# Residue replacements in an antibody Fv against acetolactate synthase

The starting design was an antibody Fv modelled against acetolactate synthase, which it met mainly through its three heavy-chain CDR loops. Every structure and binding outcome described here was computed rather than measured.

Target sequence, possibly a single domain of the enzyme: MIALTVRIDTLDALNVRLALHRALGDRIGVYLLSVDHAHAQSTLELQCERGELDAMMAAIMRGLPCAEFGPARPAAAITER

Starting design: VH: QVQLQESGPGLVKPSETLSLTCTVSGFSDTFYQSHWVRQAPGKGLEWLGVINNYGTADYNTPFTSRLTISVDTSKNQFSLKLSSVTAADTAVYYCARQRSGAFQHWGQGTLVTVSS VL: EIVLTQSPDFQSVTPKEKVTITCRASQSVGNYLHWYQQKPDQSPKLLIKHASTLQSGIPSRFSGSGSGTDFTLTINSLEAEDAATYYCQQSSSYQPTFGQGTKLEIK

Structure prediction before any mutation:
């Protein structure tokens, strides 16, 4: 599992989930980490299998023009099936 | 807080490659969406391209064959190379950081003149 | 590509007057439309983000409105230091574009 941190406009949170489910189906985790009210942005942690990281980044870039990419790191497996 | 500084040669000969570096400093931020924008003398702003932390770049369509943007995250730098320049590439070149879709932080700009 | 068309290209204005600059997008950009001020020999400066959000440090005489395709920047009581070129910029697509600019001069 890989955890990728992404910062987006707070109003775009649904669009992130829709774009990722369209590209990768239901095997991704999307977790809110924090909200920056001064800039109306949210920081999310996105979890996927290692082999899906490039597809996840491409889906975000296509669907979320304001998305900003943060660090990626190994993550513990989350519940699945 | 966030500061950007362009550096590179101010004069480039026609047909050669224009090469610039932007150094990002100030308030620490691990999110990275960095842009190049230029402005020819007396003209408007023209977006050139963007790069993220992972080296994934996107370019304005007219520049896709000539423009390369790269990043060195260990130095907090990103760079531009524009090949096969002509006088039409004479401009002030800005680096900029995007926040929430807008360019909130800009470098001071550097004039690059393409001349024999 | 999303084309932004500003109007007017140039305006000569008297201090204390209200100034209106428009930006029209070739397709809907929602509220992802931003305004910049650029004075001679300076970098652009963000005035308004997301159509109407005035940025910190920008005088309250500046305001923005609109959504979708039609946007307006208003300077309620023009001051001499407002002589500059103004640009709109969209972030609705991953590739941003700028309007052609509107130059304001003082009469």
């Amino acid at each position: 599992m890989i955890a990728l941190t992404v910062r987006i406009d707070t109003l775009d949170a649904l669009n992130v989930r829709l774009a990722l489910h369209r590209a990768l189906g239901d095997r991704i985790g999307v977790y809110l980490l924090s909200v920056d009210h001064a800039h109306a942005q949210s920081t999310l942690e996105l979890q996927c299998e290692r082999g899906e990281l490039d597809a996840m980044m491409a889906a975000i870039m296509r669907g979320l023009p304001c998305a900003e990419f943060g660090p990626a790191r190994p993550a513990a497996a989350i519940t699945e099936r | 807080q966030v500061q950007l500084q362009e550096s590179g040669p101010g004069l480039v000969k026609p047909s050669e490659t224009l090469s610039l570096t932007c150094t990002v400093s100030g308030f620490s931020d691990t999110f990275y969406q960095s842009h190049w924008v230029r402005q020819a003398p007396g003209k408007g702003l023209e977006w050139l391209g963007v790069i993220n932390n992972y080296g994934t770049a996107d370019y304005n369509t007219p520049f896709t064959s000539r423009l390369t943007i790269s990043v060195d995250t260990s130095k907090n730098q990103f760079s531009l190379k524009l090949s096969s320049v002509t006088a039409a590439d004479t401009a002030v070149y800005y680096c900029a950081r995007q926040r929430s879709g807008a360019f909130q932080h800009w470098g001071q700009g550097t004039l690059v003149t393409v001349s024999s | 590509e999303i084309v932004l068309t500003q109007s007017p290209d140039f305006q000569s204005v008297t201090p204390k007057e209200k100034v209106t600059i428009t930006c029209r997008a070739s397709q809907s950009v929602g509220n992802y439309l931003h305004w910049y001020q650029q004075k001679p020999d300076q970098s652009p400066k963000l005035l308004i983000k997301h159509a109407s959000t005035l940025q910190s440090g920008i005088p309250s005489r500046f305001s923005g409105s609109g959504s979708g395709t039609d946007f307006t920047l208003t300077i309620n009581s023009l001051e001499a230091e407002d002589a500059a070129t103004y640009y709109c910029q969209q972030s609705s697509s991953y590739q941003p574009t700028f309007g052609q600019g509107t130059k304001l001069e003082i009469k």

Numbering runs sequentially along each chain and follows no antibody scheme. In CDR-H1, heavy-chain F31 lay across the target's strands, and heavy-chain D29 formed a salt bridge with target R7. CDR-H2 reached from the strands to the target helix bearing M57 and M61. CDR-H3 met a polar patch around target D9, D36 and Q41, while light-chain Y32 hydrogen-bonded to target D12. Each trial modified the best design so far, the incumbent, and was compared with it.

## 1. Heavy-chain position 30

In silico, heavy-chain T to S at position 30 left affinity about the same, and the starting design remained the incumbent. Both side chains only grazed target F69, G70 and P71, so the threonine methyl group apparently contributed little.

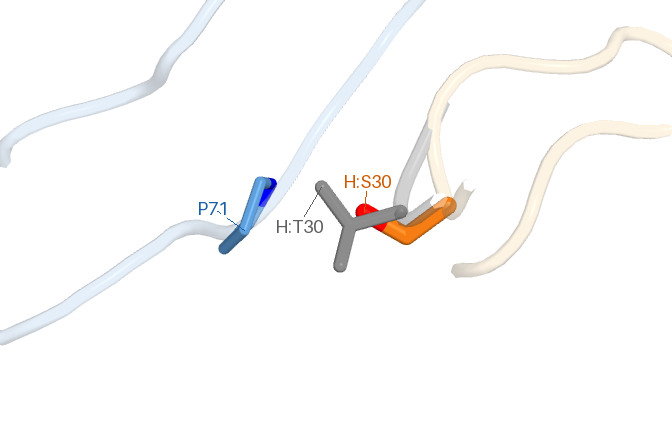
Heavy-chain T to S at position 30 beside target P71, with the old side chain in gray, the new in orange and the target in blue. Each close-up shows one of several predicted models, with close polar atoms joined by dashes; only those that persist from model to model count as bonds in the text.

## 2. Heavy-chain position 58

Under heavy-chain D to F at position 58, predicted affinity moved upward, and the variant became the incumbent. The aspartate had made no stable contact, whereas phenylalanine rested against target A58, M61 and R62. The ring probably helped by covering nonpolar surface on this helix, to which an arginine's aliphatic stem can contribute.

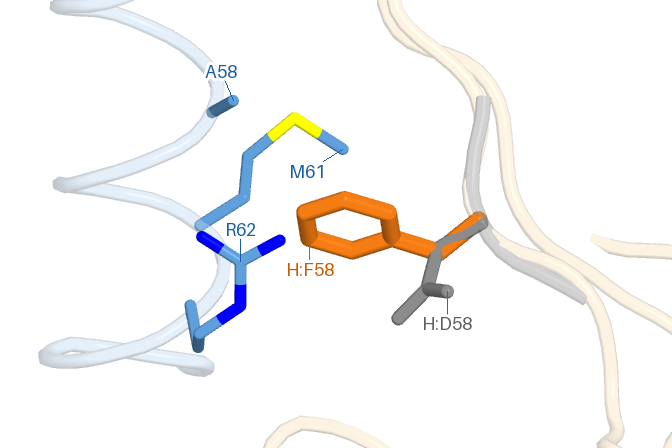
Heavy-chain D to F at position 58 with target A58, M61 and R62, the old binder superimposed on the new pose.

## 3. Heavy-chain positions 50 and 100

The expected effect on affinity of heavy-chain V to L at position 50 with S to M at position 100 was detrimental, and neither was kept. Leucine touched target M61 as valine had. Methionine preserved the backbone hydrogen bond to target E68, but exchanged serine's bond to Q41 for packing against D9, Q41 and C66. A nonpolar chain may have suited this largely polar patch poorly, although neither replacement was tested alone.

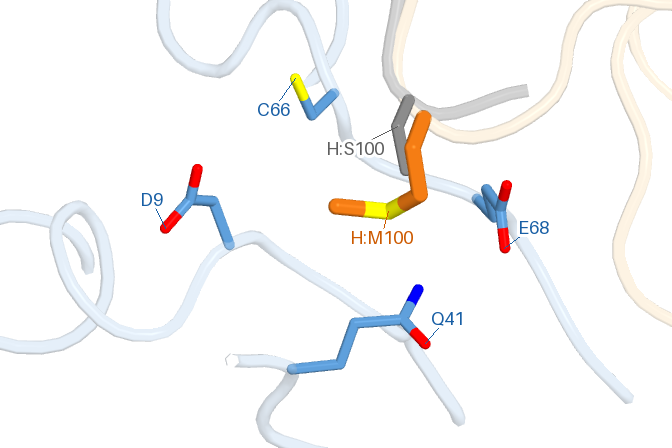
Heavy-chain S to M at position 100 with target D9, Q41, C66 and E68.

## 4. Heavy-chain position 29 and light-chain position 91

In the model, heavy-chain D to S at position 29 with light-chain S to F at position 91 did not appreciably alter affinity, so the incumbent stood. The first replacement removed the salt bridge to target R7, and the second turned a glancing contact with target P65 into packing. Heavy-chain F31 also lost target V6, and light-chain Y32 lost a hydrogen bond to target D9. Gains and losses may have cancelled.

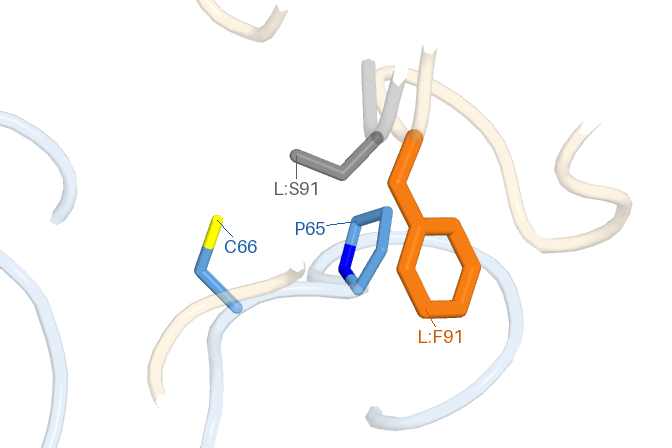
Light-chain S to F at position 91 with target P65 and C66.

## 5. Heavy-chain position 58 and light-chain position 32

Under heavy-chain F to T at position 58 with light-chain Y to W at position 32, predicted affinity fell sharply, and the pair was discarded. The replacements removed the ring lying on the target helix and the hydroxyl bonded to target D9 and D12. The complex could not be modelled reliably, leaving the new contacts and each replacement's share of the loss unknown.

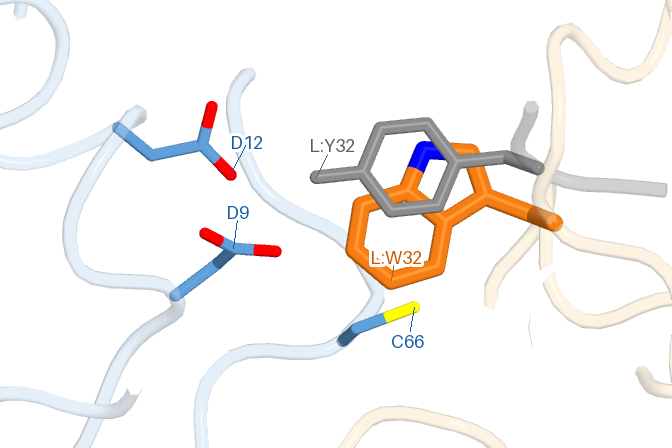
Light-chain Y to W at position 32 with target D9, D12 and C66.

## 6. Heavy-chain position 30

The computed effect on affinity of heavy-chain T to D at position 30 was beneficial, and the replacement was carried forward. Like threonine, aspartate only brushed target F69, G70 and P71, so its own contacts did not explain the gain. The effect may have been indirect: heavy-chain Q98 gained a hydrogen bond to the backbone of target A67 and contact with E68. Heavy-chain F31 also exchanged target F69 for T43, while light-chain Y32 lost its bond to target D9.

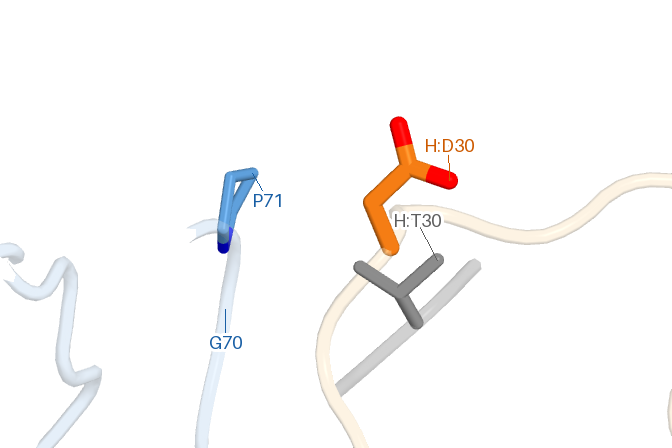
Heavy-chain T to D at position 30 with target G70 and P71.

## 7. Heavy-chain position 56

In silico, heavy-chain T to I at position 56 lowered affinity, and the incumbent was retained. Isoleucine kept threonine's contacts with target A58 and M61 and added D54 and M57. Despite these and other gains, heavy-chain Q33 and Q98 both stopped packing against target E68. Broader coverage of the helix may have come at the expense of the fit along the strand.

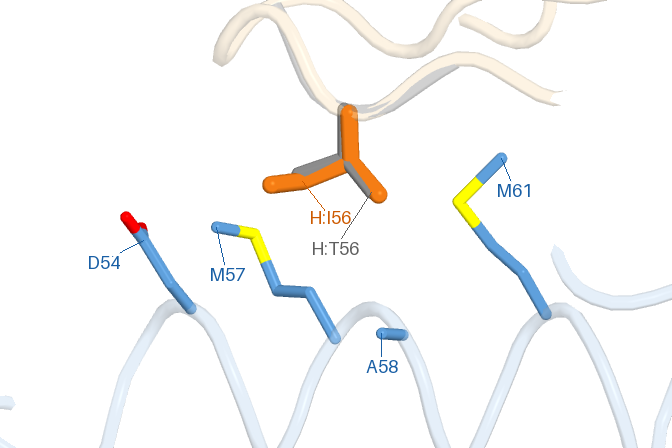
Heavy-chain T to I at position 56 with target D54, M57, A58 and M61.

## 8. Heavy-chain position 29

Under heavy-chain D to S at position 29, modelled affinity dropped steeply, and the aspartate stayed. Serine scarcely reached target R7 and could not replace the salt bridge, while heavy-chain Q33 and Q98 each lost a contact. The charge pair therefore appeared valuable in this context. The same replacement had been tolerated in trial 4, perhaps because light-chain F91 compensated or because heavy-chain position 30 still held threonine.

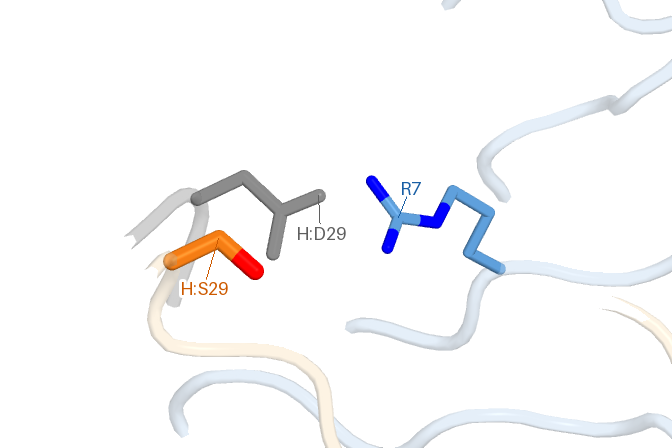
Heavy-chain D to S at position 29 with target R7.

## 9. Heavy-chain positions 50 and 101

The predicted effect on affinity of heavy-chain V to N at position 50 with G to M at position 101 was strongly detrimental, and both were dropped. Valine had lain against target M61, and glycine had skimmed target C66 and E68. No dependable pose emerged for the variant. A polar amide beside the target methionine, or crowding where glycine had left room, were possible but unconfirmed causes.

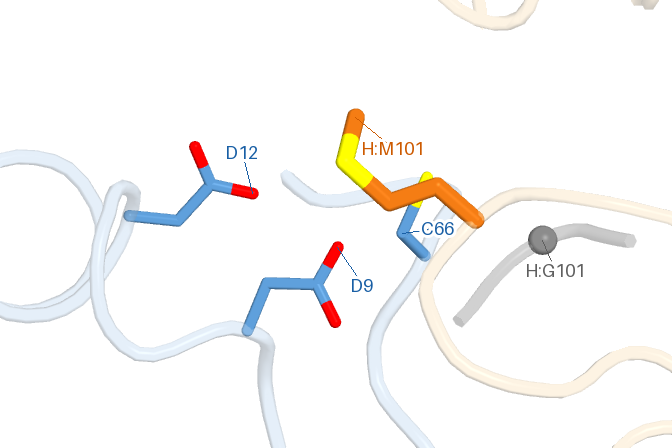
Heavy-chain G to M at position 101 with target D9, D12 and C66.

## 10. Heavy-chain position 99

In the calculations, heavy-chain R to S at position 99 reduced affinity and was not adopted. Arginine had formed a salt bridge with target D36 and hydrogen bonds with H39 and Q41, whereas serine made only marginal contact with target E68. Those polar interactions apparently outweighed any repulsion between the arginine and nearby target R7.

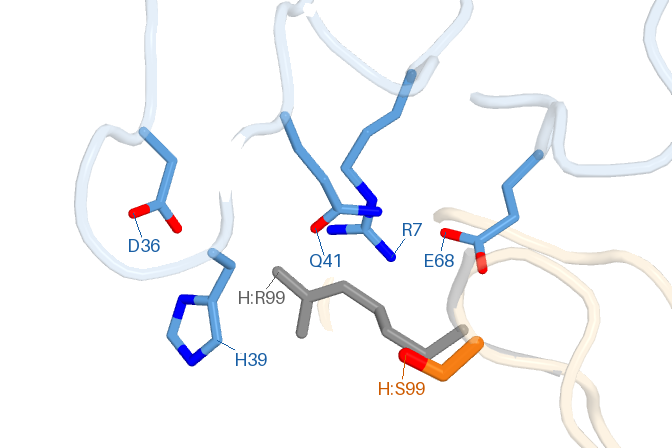
Heavy-chain R to S at position 99 with target R7, D36, H39, Q41 and E68.

## 11. Light-chain position 32

Under light-chain Y to F at position 32, expected affinity moved far downward, and tyrosine was retained. The ring still met target C66, but without its hydroxyl it could not hydrogen-bond to target D12. Heavy-chain Q33 and Q98 also lost their packing against target E68, suggesting that this bond helped seat the wider interface.

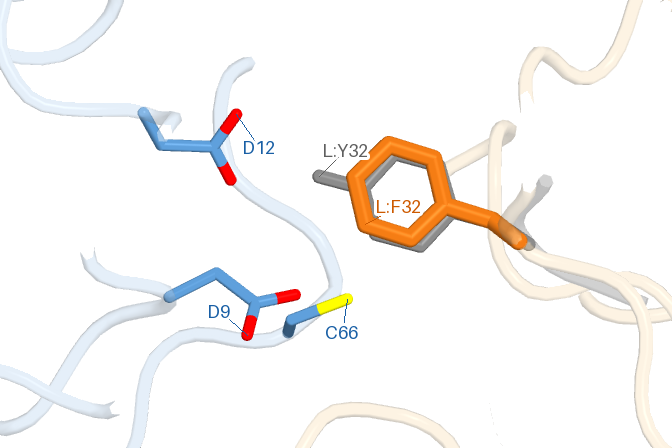
Light-chain Y to F at position 32 with target D9, D12 and C66.

## 12. Heavy-chain position 98

The modelled effect on affinity of heavy-chain Q to R at position 98 was severely detrimental, and the incumbent stood. Glutamine had hydrogen-bonded to the target backbone at P65, C66 and A67 and leaned on E68; arginine kept only the P65 bond. A compact amide that both donates and accepts hydrogen bonds probably matched this loop better. Heavy-chain R97 also came close to the like charge of target R7.

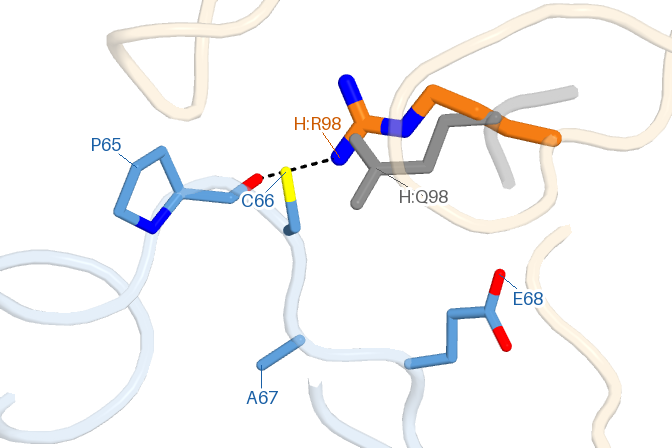
Heavy-chain Q to R at position 98 with target P65, C66, A67 and E68.

## 13. Heavy-chain positions 54 and 101

In silico, heavy-chain Y to N at position 54 with G to N at position 101 greatly lowered affinity, and neither was kept. Heavy-chain N54 retained target M57 and the bond to the G70 backbone, but lost tyrosine's reach to L4 and A72. Heavy-chain N101 gained a hydrogen bond to target D9 and packed against C66, while heavy-chain Q98 lost contacts with target A67 and E68. Either the missing ring or the added bulk in CDR-H3 could have been responsible.

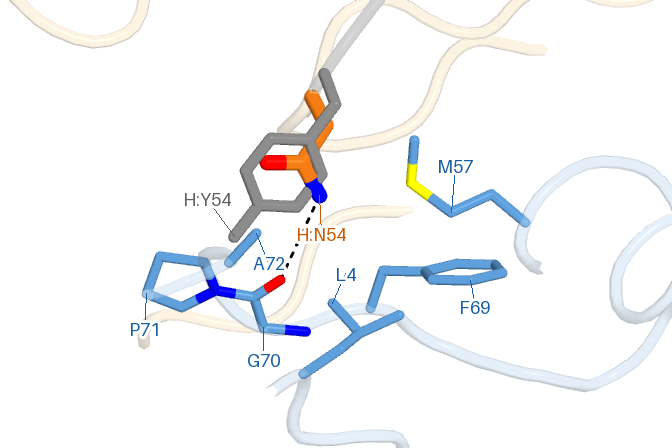
Heavy-chain Y to N at position 54 with target L4, M57, F69, G70, P71 and A72.

## 14. Heavy-chain position 56

Under heavy-chain T to V at position 56, computed affinity declined sharply, and the variant was set aside. Valine contacted target M57 and M61 instead of A58 and M61, and heavy-chain V50 lost its own contact with target M61. Exchanging a hydroxyl for a methyl group may have shifted the loop on the helix, but these modest changes did not fully explain so large a loss.

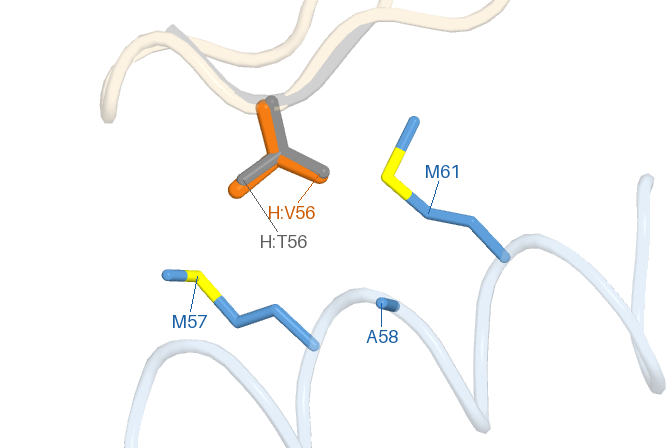
Heavy-chain T to V at position 56 with target M57, A58 and M61.

## 15. Heavy-chain position 56 and light-chain position 94

The expected effect on affinity of heavy-chain T to I at position 56 with light-chain Y to T at position 94 was beneficial, and both entered the incumbent. Isoleucine again spanned target D54, M57, A58 and M61, this time without the loss of packing at target E68. Light-chain T94 hydrogen-bonded to the backbone of target R62, a residue against which tyrosine had only rested.

Because isoleucine alone had been unfavorable in trial 7, the light-chain replacement made the difference in this pairing. The smaller residue may have let the helix settle against both chains, but it was never tested by itself.

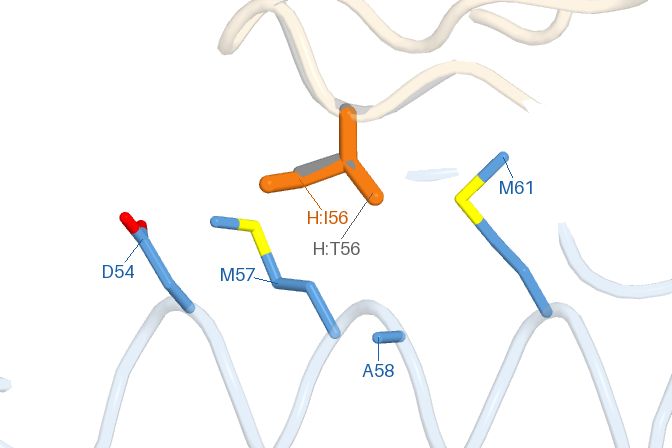
Heavy-chain T to I at position 56 with target D54, M57, A58 and M61.

## 16. Heavy-chain position 56

In the model, heavy-chain I to Y at position 56 weakened affinity greatly, and isoleucine stayed. Tyrosine gained a hydrogen bond to target D54 and still touched M57, but gave up A58 and M61. Heavy-chain V50 and F58 lost target M61 and A58, respectively. The bulky ring probably disrupted more nonpolar packing than its new bond could repay.

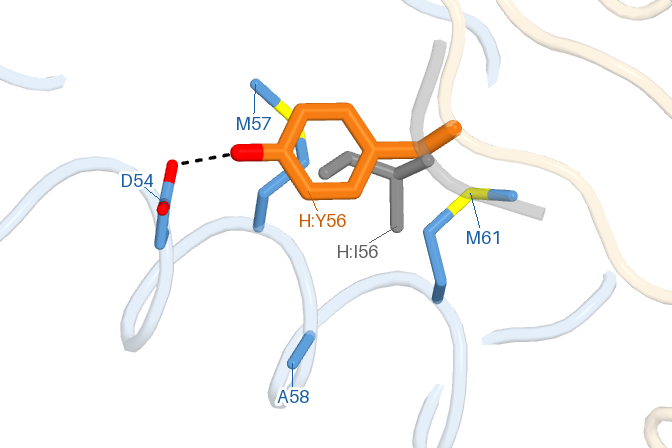
Heavy-chain I to Y at position 56 with target D54, M57, A58 and M61.

## 17. Heavy-chain position 58

Under heavy-chain F to L at position 58, predicted affinity moved downward, and the incumbent was unchanged. Leucine held target M61 and R62 but no longer reached A58, and heavy-chain Q98 lost a hydrogen bond to target E68. Nonpolar character alone seemed insufficient, with the broader ring covering the helix better.

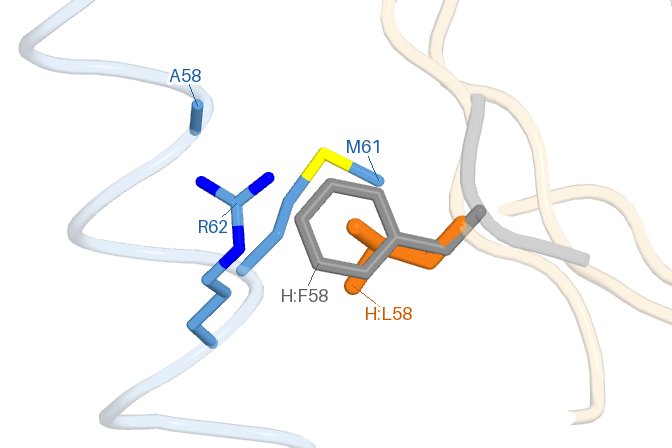
Heavy-chain F to L at position 58 with target A58, M61 and R62.

## 18. Heavy-chain positions 56 and 58

The computed effect on affinity of heavy-chain I to V at position 56 with F to D at position 58 was strongly detrimental, and both were rejected. Valine retained only target M61, and aspartate found no lasting partner. Much of the helix packing thus disappeared, along with contacts from heavy-chain Q98 to target P65 and E68. These losses plausibly explained the decline, though the two replacements' shares were not separated.

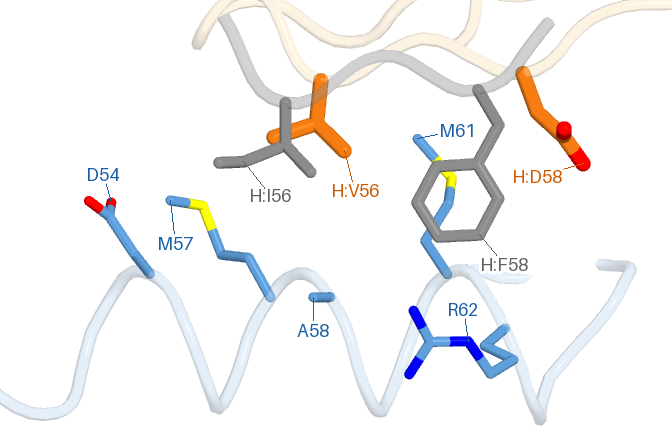
Heavy-chain I to V at position 56 and F to D at position 58 with target D54, M57, A58, M61 and R62.

## The final design

The best design came from trial 15, and its predicted binding was far better than that of the starting design. It carried heavy-chain T to D at position 30, T to I at position 56 and D to F at position 58, plus light-chain Y to T at position 94. Its interface was modelled with confidence, with heavy-chain D30 now resting against target P71.

Final design: VH: QVQLQESGPGLVKPSETLSLTCTVSGFSDDFYQSHWVRQAPGKGLEWLGVINNYGIAFYNTPFTSRLTISVDTSKNQFSLKLSSVTAADTAVYYCARQRSGAFQHWGQGTLVTVSS VL: EIVLTQSPDFQSVTPKEKVTITCRASQSVGNYLHWYQQKPDQSPKLLIKHASTLQSGIPSRFSGSGSGTDFTLTINSLEAEDAATYYCQQSSSTQPTFGQGTKLEIK

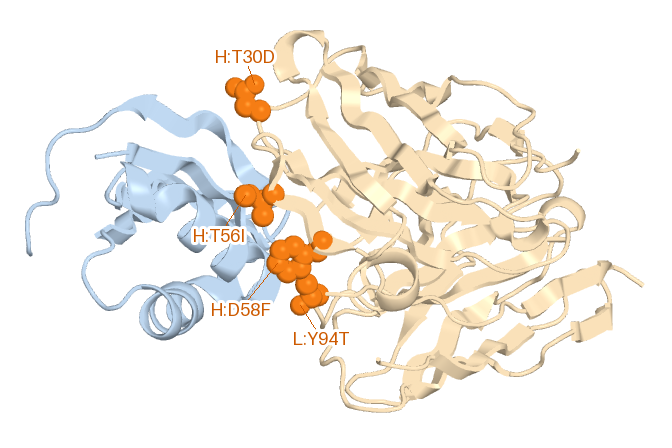
The whole final complex, with the target in pale blue, the binder in pale orange and side chains that differ from the start as orange spheres.

## What the target wants from a binder

On the target helix around M61, the predictions favored closely fitted nonpolar side chains: phenylalanine at heavy-chain position 58, and isoleucine at heavy-chain position 56 when accompanied by light-chain T94. Heavy-chain F31 and Y54 supplied aromatic packing on the strands, and heavy-chain V50 touched the helix, although none of these three was varied alone.

Elsewhere, the predictions favored specific polar partners: heavy-chain D29 for target R7, heavy-chain R99 for target D36, heavy-chain Q98 for the target backbone from P65 to A67, and the hydroxyl of light-chain Y32 for target D12. They also preferred aspartate at heavy-chain position 30, for unclear reasons.

The predictions argued against removing those polar groups, placing valine or tyrosine at heavy-chain position 56, or shrinking heavy-chain F58. Enlarging heavy-chain S100 or G101 also looked unfavorable, though only in paired replacements. Added contacts often brought no predicted benefit when existing ones around target M61 and E68 were lost.